Designing a minibinder against a bacterial DNA topoisomerase

The target was a DNA topoisomerase (ATP-hydrolyzing) from Bradyrhizobium, possibly just one domain of it: MIAVMDHMALDGIDVVQRRPGMYVGDTTDGTGLHRMIEVLVDNAVEEALAGFCDRLDIVLNAGGSVTVRDNGRGIPTEIHPSEGIPAVELVMTRLSYAFGQPSWLFVVNALSEWLQLRVWRNGQEHGMRFRRGRSEAPLSIVGEAEIVDGTPRRGTEITFCPNPEVFSNVVFDLARIEHHLRKLPVFKAGVTVMLSDRRDGGNNEITLRIRAPGL

The binder was a minibinder of 65 residues, and it started as: MKKIQEKMLEEFQKAFRELLKDPNPNFSDLFEAFKEAKYEFKANGGDSEDFNKIFFKFFKAFKKQ

Predicted complex (target, then binder):
């Protein structure tokens, strides 16, 4: 009964890159590509269901990147006592715990050509950038968090560009994203979900407020 | 309602154990099934912390493999 999984490392950037389909599904038909966005959205949904987030933005950018932004607590930036690095660095590079639950953000990071992380937490803006899952520098403080409605901004923003060597088609389908967002369990909690398509460089920008079916 | 939710959790445990036996597992489908079950459980008034505890047990076993 010893399954192959009993002897297989399933955690880390390298293992995700070796077998992407195990983590995101089919990388040729759009399933895996769109799962990248869904993983990012899931983190914001968990913040919203915990009562810390009332705004979620998804933006399709010119150049093929996607931004997912929430106004939750921000992924912890404090030094993890046993690992000696900011907790957010662990979250982005290993299967780890964030806010009391497992996080699959490292999968998105591993399968991105590049990824830019911004976290507003404890009155500060933090930044970190990755290329194919490898950090370019440690997490840094970029500056003070801007003031929003009398309080320091808080939240997490991830911008990623999918790796074209992993996904045979890197073109996101707006309708597919909209359909997924309409099924999220956050609308009774009063969460605003916005989907923007800015891929035409601002000439034909589309912005939608997503509503649950039958609302 | 709690018995239905407990049955759902038991089905997830069974599916996870079956996936651990698969030489070419598709964890993406399992993760999606878990997520959908969790959200449905919460929507019916269930305590998400109970769900998270079950997932945490399998998550730790997953990492140790």
């Amino acid at each position: 009964m010893i399954a192959v999984m009993d002897h297989m490392a399933l955690d880390g950037i390298d293992v995700v890159q070796r077998r992407p389909g195990m983590y995101v599904g089919d990388t040729t038909d759009g399933t895996g590509l769109h799962r990248m966005i869904e993983v990012l959205v899931d983190n914001a949904v968990e913040e919203a269901l915990a009562g810390f987030c009332d705004r979620l933005d998804i933006v399709l950018n010119a150049g093929g990147s996607v931004t997912v932004r929430d106004n939750g607590r921000g992924i912890p930036t404090e030094i993890h006592p046993s690992e000696g690095i900011p907790a957010v660095e662990l979250v982005m590079t290993r299967l780890s715990y964030a806010f009391g639950q497992p996080s699959w953000l490292f999968v998105v990071n591993a399968l991105s050509e590049w990824l830019q992380l911004r976290v507003w937490r404890n009155g500060q803006e933090h930044g970190m950038r990755f290329r194919r899952g490898r950090s370019e520098a440690p997490l840094s403080i970029v500056g003070e968090a801007e003031i929003v409605d009398g309080t320091p901004r808080r939240g997490t923003e991830i911008t990623f560009c999918p790796n074209p060597e992993v996904f045979s088609n890197v073109v996101f389908d707006l309708a597919r994203i909209e359909h997924h967002l309409r099924k999220l369990p956050v609308f009774k909690a009063g969460v605003t979900v916005m989907l923007s398509d800015r891929r035409d460089g601002g000439n034909n920008e589309i912005t939608l407020r997503i509503r649950a079916p039958g609302l | 309602m709690k018995k239905i939710q407990e049955k759902m959790l038991e089905e997830f445990q069974k599916a996870f154990r079956e996936l651990l036996k698969d030489p070419n597992p598709n964890f993406s489908d399992l993760f999606e099934a878990f997520k959908e079950a969790k959200y449905e459980f919460k929507a019916n008034g269930g305590d998400s912390e109970d769900f998270n505890k079950i997932f945490f047990k399998f998550f730790k076993a997953f990492k140790k493999q």

Enzymes of this family use ATP to change the topology of DNA. The site considered here was built mainly from target helices. One stretch, Gly21 to Val24, offered a methionine, a tyrosine and exposed backbone. A longer one, Arg35 to Ala50, mixed acidic residues (Glu38, Asp42, Glu46) with greasy ones (Val39, Val45, Leu49). Loops added Leu95 to Tyr97, Gly100 to Pro102 and Trp104. The site was therefore both oily and negatively charged. Everything below, structures and outcomes alike, came from computer models, and no effect was checked at the bench.

The starting binder could not be placed on the target with any confidence. Each step changed one or more binder residues in the working design, the best one so far.

The first step made a single change, Lys42Met, in the binder's second helix. Model output for Lys42Met: improved binding to the target. The starting model gave no reliable contacts for Lys42, whereas Met42 sat against target Leu49. A plausible reason is that an uncharged, oily side chain suits a leucine better than a lysine does. Met42 was carried forward.

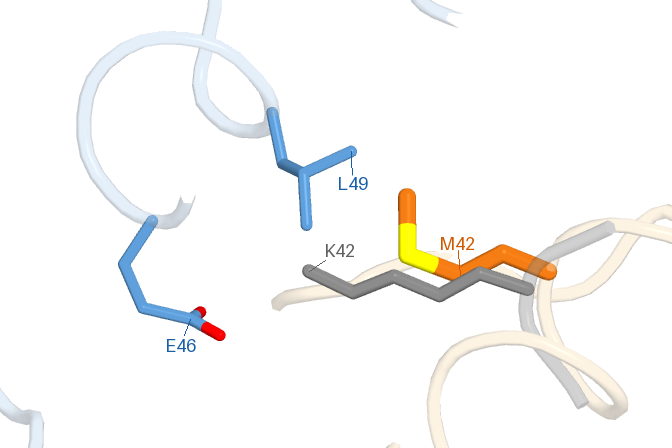
Close-up of Lys42Met, with the old side chain in gray, the new one in orange, and target residues Glu46 and Leu49 in blue. Throughout, dashed lines are the polar contacts of just the one model drawn; the text follows the consensus of the predictions, so the two can differ.

The next step combined Glu32Leu, Tyr39His and Met42Glu, all in helix 2. The complex formed by the target and the binder bearing these changes was predicted to be looser than with the working design. Before, binder Glu32 paired with target Arg35, though close to the acidic Glu38 and Asp42; Tyr39 lay against Val45, Leu49 and Pro185; and Met42 covered Leu49. Afterwards the model no longer placed the binder reliably. Glu42 probably hurt, putting a negative charge in an oily spot near acidic residues, but the three effects cannot be separated. The changes were dropped.

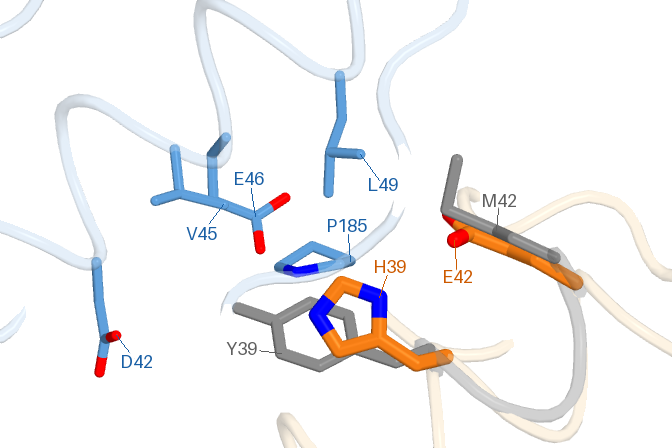
Close-up of Tyr39His and Met42Glu, laid onto the earlier design's pose, with target residues Asp42, Val45, Glu46, Leu49 and Pro185.

Phe27Val and Phe55Leu came next, in helices 2 and 3. Binding to the target under this pair was predicted to be impaired. Phe27 had touched target Leu10 and Met22, and its backbone hydrogen-bonded with that of Met22; Phe55 had rested on Pro102. The model again lost a dependable placement. Both replacements are smaller and lack an aromatic ring, so lost contact area may be to blame. Both phenylalanines stayed.

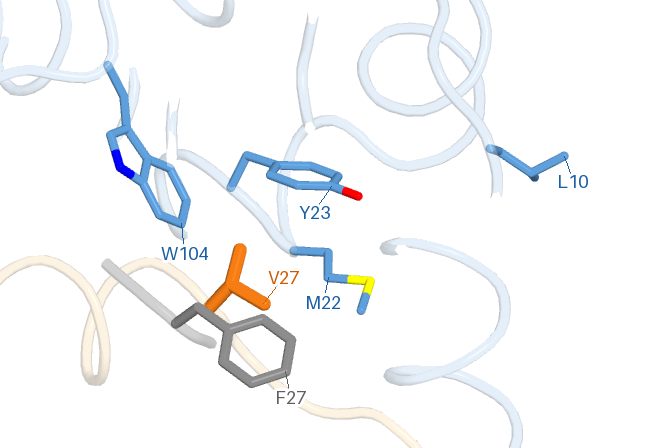
Close-up of Phe27Val, with target residues Leu10, Met22, Tyr23 and Trp104.

The following step joined Lys35Arg, Tyr39Phe and Glu49Arg. Predicted binding of the target by this binder improved. Arg35 kept the salt bridge to target Asp42, although it now lay near the target's own Arg35. Phe39 still covered Val45 and Leu49, and now also met Asp42 and Glu46. Residue 49, in a loop, had no steady contact either way. Losing the tyrosine's hydroxyl may have suited the oily surroundings of position 39, but no single change can be credited. All three were kept.

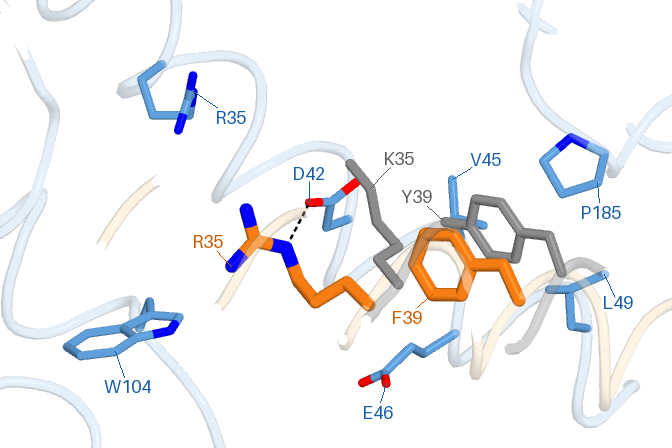
Close-up of Tyr39Phe and Lys35Arg, with target residues Arg35, Asp42, Val45, Glu46, Leu49, Trp104 and Pro185.

Leu20Ile, Asn52Met and Gln65Arg were then tried together. Model output for this trio: impaired binding to the target. Leu20 lost its contact with target His7, and Gln65 lost backbone hydrogen bonds with His7, Met8 and Ala9. Asn52 had hydrogen-bonded to the backbone of Gly100; Met52 only grazed Pro102. A methionine cannot replace that polar contact, which may have contributed. The whole binder also shifted, so the blame stays shared. The working design was unchanged.

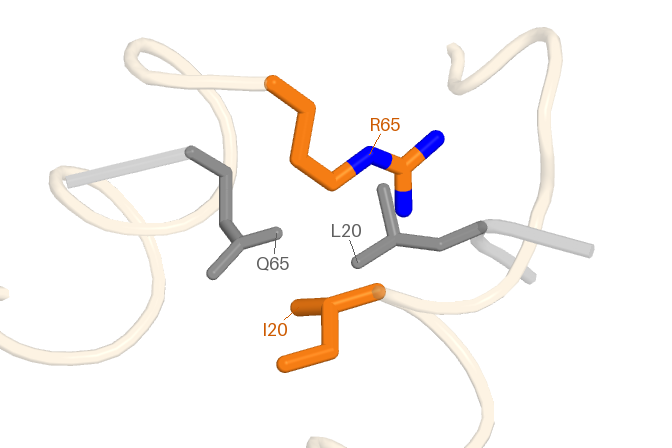
Close-up of Gln65Arg and Leu20Ile, with the old binder laid onto the new pose and no target residue near enough to draw.

Phe27Trp and Phe59His formed the next step. The complex was predicted to be looser with these changes than without them. Trp27 kept both the contact with Met22 and the backbone hydrogen bond there. Residue 59, in helix 3, moved from Pro102 to Leu95 as the pose shifted. Histidine is more polar than phenylalanine and perhaps suited this oily patch less, though Trp27 may also have played a part. Neither was kept.

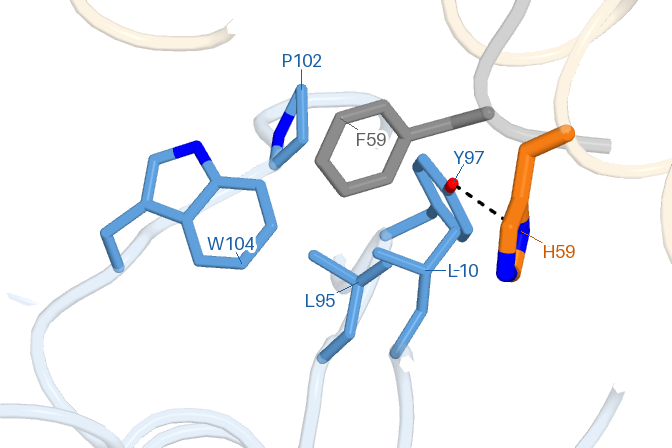
Close-up of Phe59His, with target residues Leu10, Leu95, Tyr97, Pro102 and Trp104.

Next came Asn26Thr and Ser28Trp, at the start of helix 2. Binding to the target under this pair was predicted to be greatly improved. Thr26 settled on Met22, which Asn26 had only brushed. Ser28 had touched Val24 and hydrogen-bonded to the backbone of Tyr23; Trp28 instead reached Arg35, Val39 and Trp104, while its backbone hydrogen-bonded with Met22. The larger aromatic surface is a likely source of the gain, though the two changes were never separated. Phe27 also gained contacts with Tyr23 and Trp104 in the shifted pose. Both changes were carried forward.

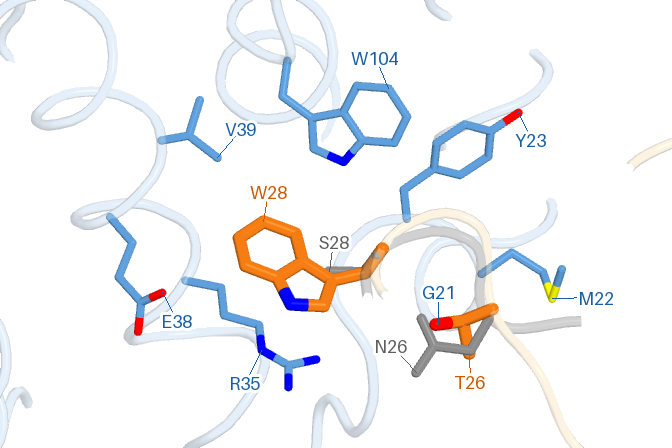
Close-up of Ser28Trp and Asn26Thr, with target residues Gly21, Met22, Tyr23, Arg35, Glu38, Val39 and Trp104.

Phe31Arg, Lys38Met and Phe59Trp followed. Predicted binding of the target by this binder deteriorated. Arg31 gained a salt bridge with Asp42 and still touched Trp104. Met38, however, gave up Lys38's salt bridge with Glu46 and its hydrogen bond to Gln101. Trp59 kept Leu95 but exchanged Asp11 for Trp104. Losing the positive charge at 38 beside an acidic residue may have outweighed the new salt bridge, but this remains a guess among three changes. None was kept.

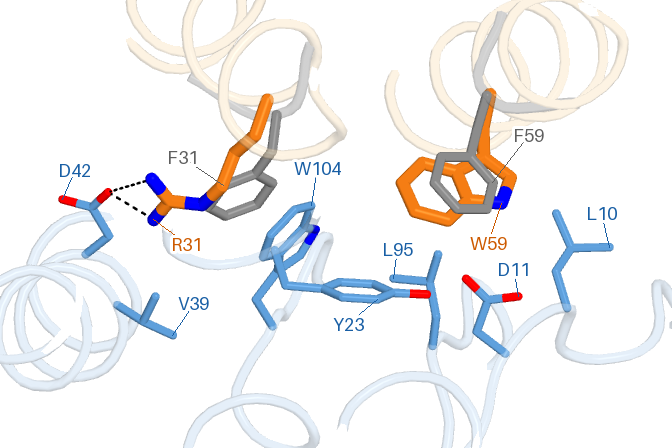
Close-up of Phe59Trp and Phe31Arg, with target residues Leu10, Asp11, Tyr23, Val39, Asp42, Leu95 and Trp104.

Ser48Thr and Phe59Val were tested next. Model output for this pair: severely impaired binding to the target. Residue 48, in a loop, had hardly met the target to begin with. Phe59 had lain against Asp11 and Leu95, while Val59 just grazed Leu95. The smaller side chain at 59 is the likelier culprit, since it gave up more contact. Phe59 and Ser48 remained.

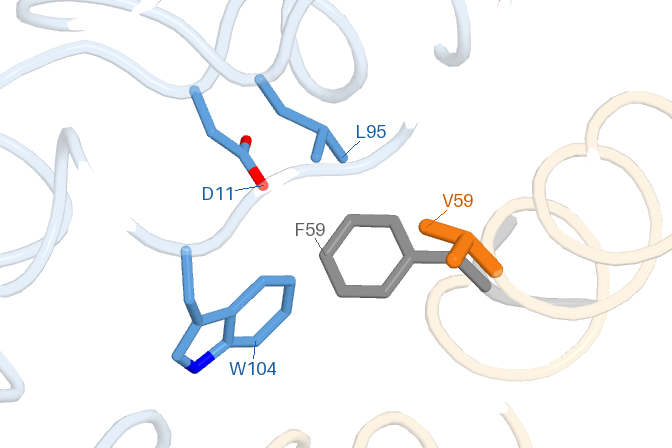
Close-up of Phe59Val, with target residues Asp11, Leu95 and Trp104.

Then came Lys2Thr and Lys63Ala. The complex was predicted to be far looser than with the working design. Residue 2 had no steady contact before or after. Lys63, in helix 3, had formed a salt bridge with target Asp11, which alanine, having no charge, could not make. That loss is the most visible explanation. Both lysines stayed.

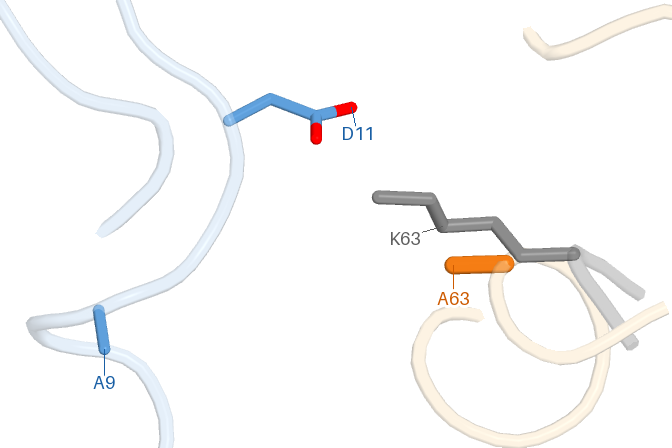
Close-up of Lys63Ala, with target residues Ala9 and Asp11.

Trp28Tyr and Arg35Tyr were introduced together. Binding to the target under these changes was predicted to be badly impaired. Tyr28 kept the backbone hydrogen bond with Met22 but lost Val39 and Trp104, turning towards Val24, Gly25 and Thr31. Tyr35 still touched Asp42 but, being uncharged, lost the salt bridge. Either loss could matter, and the step does not divide them. The working design kept Trp28 and Arg35.

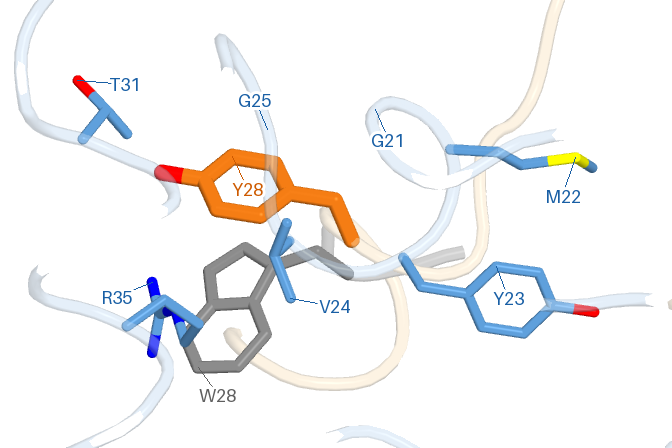
Close-up of Trp28Tyr, with target residues Gly21, Met22, Tyr23, Val24, Gly25, Thr31 and Arg35.

Asn52Gly and Phe58Tyr, both in helix 3, came next. Predicted binding of the target by this binder improved. Asn52 had touched Tyr97, Gly100, Gln101 and Pro102 and hydrogen-bonded to the backbone of Gly100. Gly52 kept only a link to Gly100, now backbone to backbone. Residue 58 had no steady contact in either form. With contacts lost overall, the interface does not explain the gain. Both changes were carried forward.

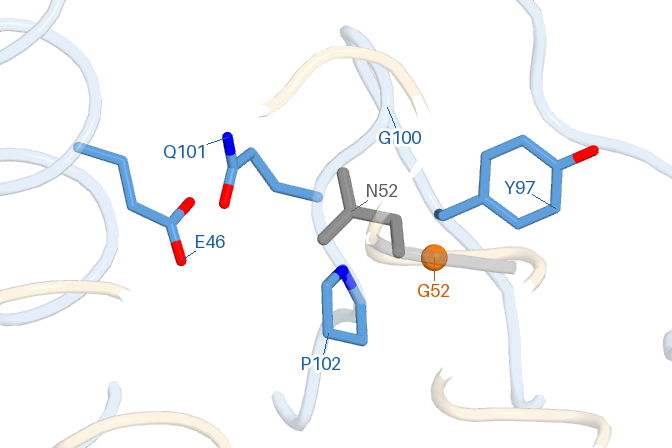
Close-up of Asn52Gly, with target residues Glu46, Tyr97, Gly100, Gln101 and Pro102.

The next step held Phe34Met, Ser48Gly and Arg49Lys. Model output for this trio: essentially unaltered binding to the target. Phe34, in helix 2, had rested on Pro102, which Met34 met only lightly. Residues 48 and 49 made slight contact with the target before and after. Phe31 gained a contact with Pro102, which may have made up for the weaker one at 34. With no gain, the changes were not adopted.

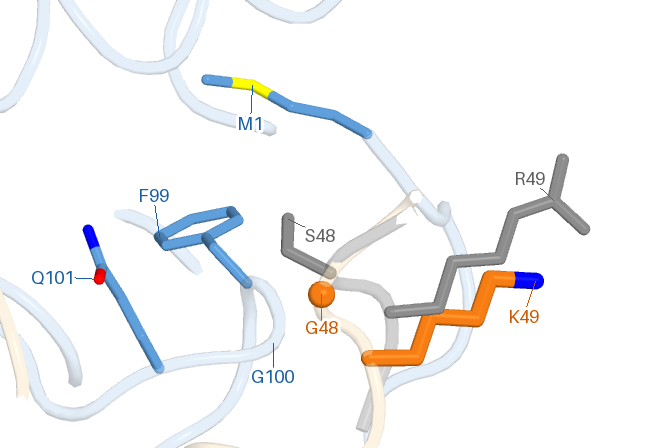
Close-up of Arg49Lys and Ser48Gly, with target residues Met1, Phe99, Gly100 and Gln101.

Phe34Tyr was then tried alone. The complex was predicted to be looser than with the working design. Tyr34 still lay against Pro102, and Phe56 and Phe59 even gained contacts, but the backbone hydrogen bond between Gly52 and Gly100 disappeared. The added hydroxyl may have disturbed the fit, though the contacts do not settle it. Phe34 stayed.

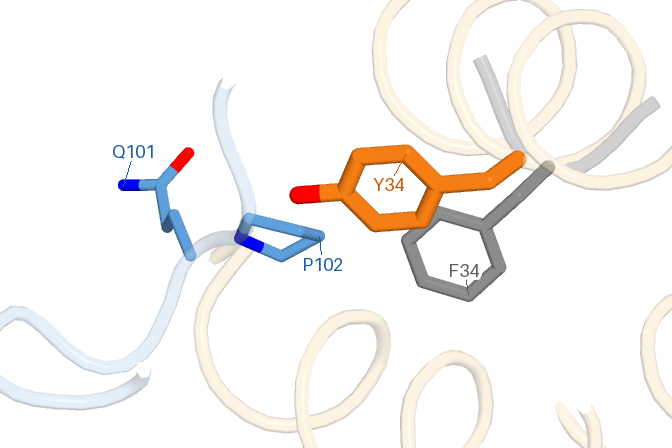
Close-up of Phe34Tyr, with target residues Gln101 and Pro102.

Glu18Lys and Lys63Ala made up the following step. Binding to the target under this pair was predicted to be impaired. Residue 18, in helix 1, had no steady contact in either form. Ala63 again lacked the salt bridge with Asp11, and Phe59 lost its contact with that same residue. The missing charge at 63 is the likely reason. Neither change was kept.

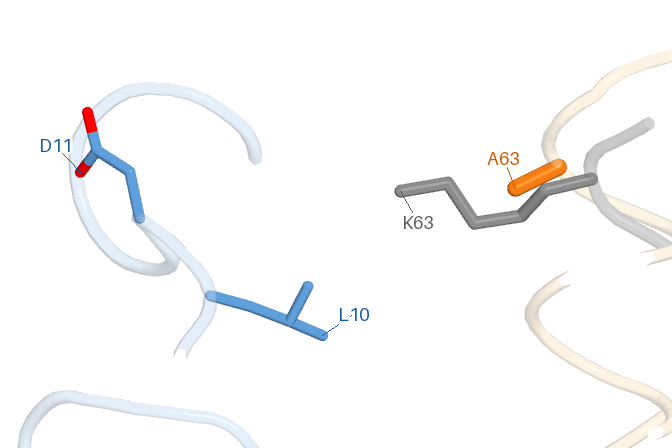
Close-up of Lys63Ala, with target residues Leu10 and Asp11.

Phe31Tyr and Lys60Leu were paired next. Predicted binding of the target by this binder remained comparable. Tyr31 stayed on Trp104 and added a hydrogen bond to Asp42, while residue 60 had no steady contact before or after. The extra polar contact brought no visible net benefit, perhaps because polar groups also pay a cost to leave water. The working design stood.

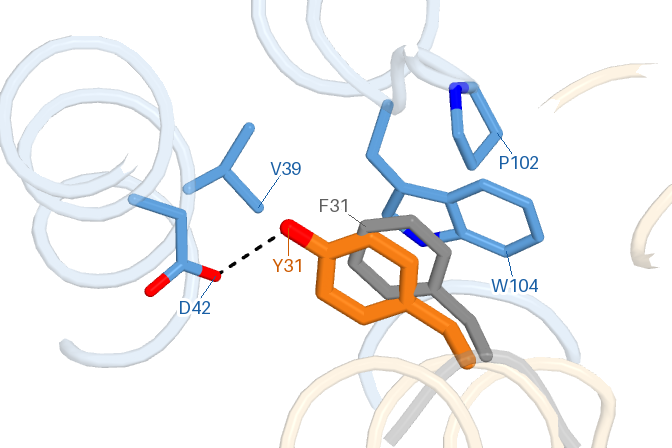
Close-up of Phe31Tyr, with target residues Val39, Asp42, Pro102 and Trp104.

That was the last step, so the best design overall was the one carrying Asn52Gly and Phe58Tyr on top of the earlier accepted changes, predicted to bind far better than the start: MKKIQEKMLEEFQKAFRELLKDPNPTFWDLFEAFREAKFEFMANGGDSRDFGKIFFKYFKAFKKQ

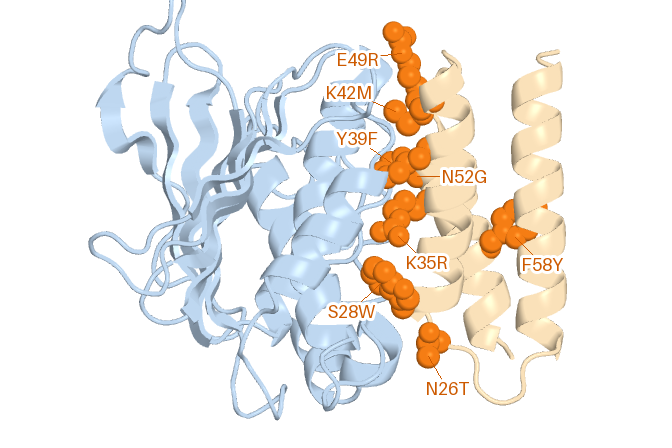
The whole final complex, with the target in pale blue, the binder in pale orange, and the side chains that differ from the start shown as orange spheres.

What do the predictions favor against this target? First, a broad aromatic surface. Trp28 sits on Arg35, Val39 and Trp104, and swapping it for tyrosine, alongside a change at 35, went with a large predicted loss. Phe27, near Met22 and Trp104, and Phe59, near Leu95 and Asp11, were not improved by any replacement tried, though always in company. Position 31 accepts phenylalanine or tyrosine against Trp104. At 34, by Pro102, phenylalanine is favored over tyrosine, while methionine looked tolerable.

Second, oily side chains over Val45 and Leu49: Phe39 and Met42. Methionine at 42 helped on its own.

Third, positive charge opposite the target's acids: Arg35 facing Glu38 and Asp42, Lys38 facing Glu46, and Lys63 facing Asp11. Both steps that removed Lys63 were predicted to weaken binding, each with a partner change that touched nothing.

Position 52, beside Gly100, seems to want something small; glycine came with a gain, methionine with a loss. The things to avoid are negative charge near Leu49, shrinking the aromatic residues, and neutralizing the lysines and arginine that face acids. Most of these lessons come from combined changes, so they are best held as leanings until single changes are tested.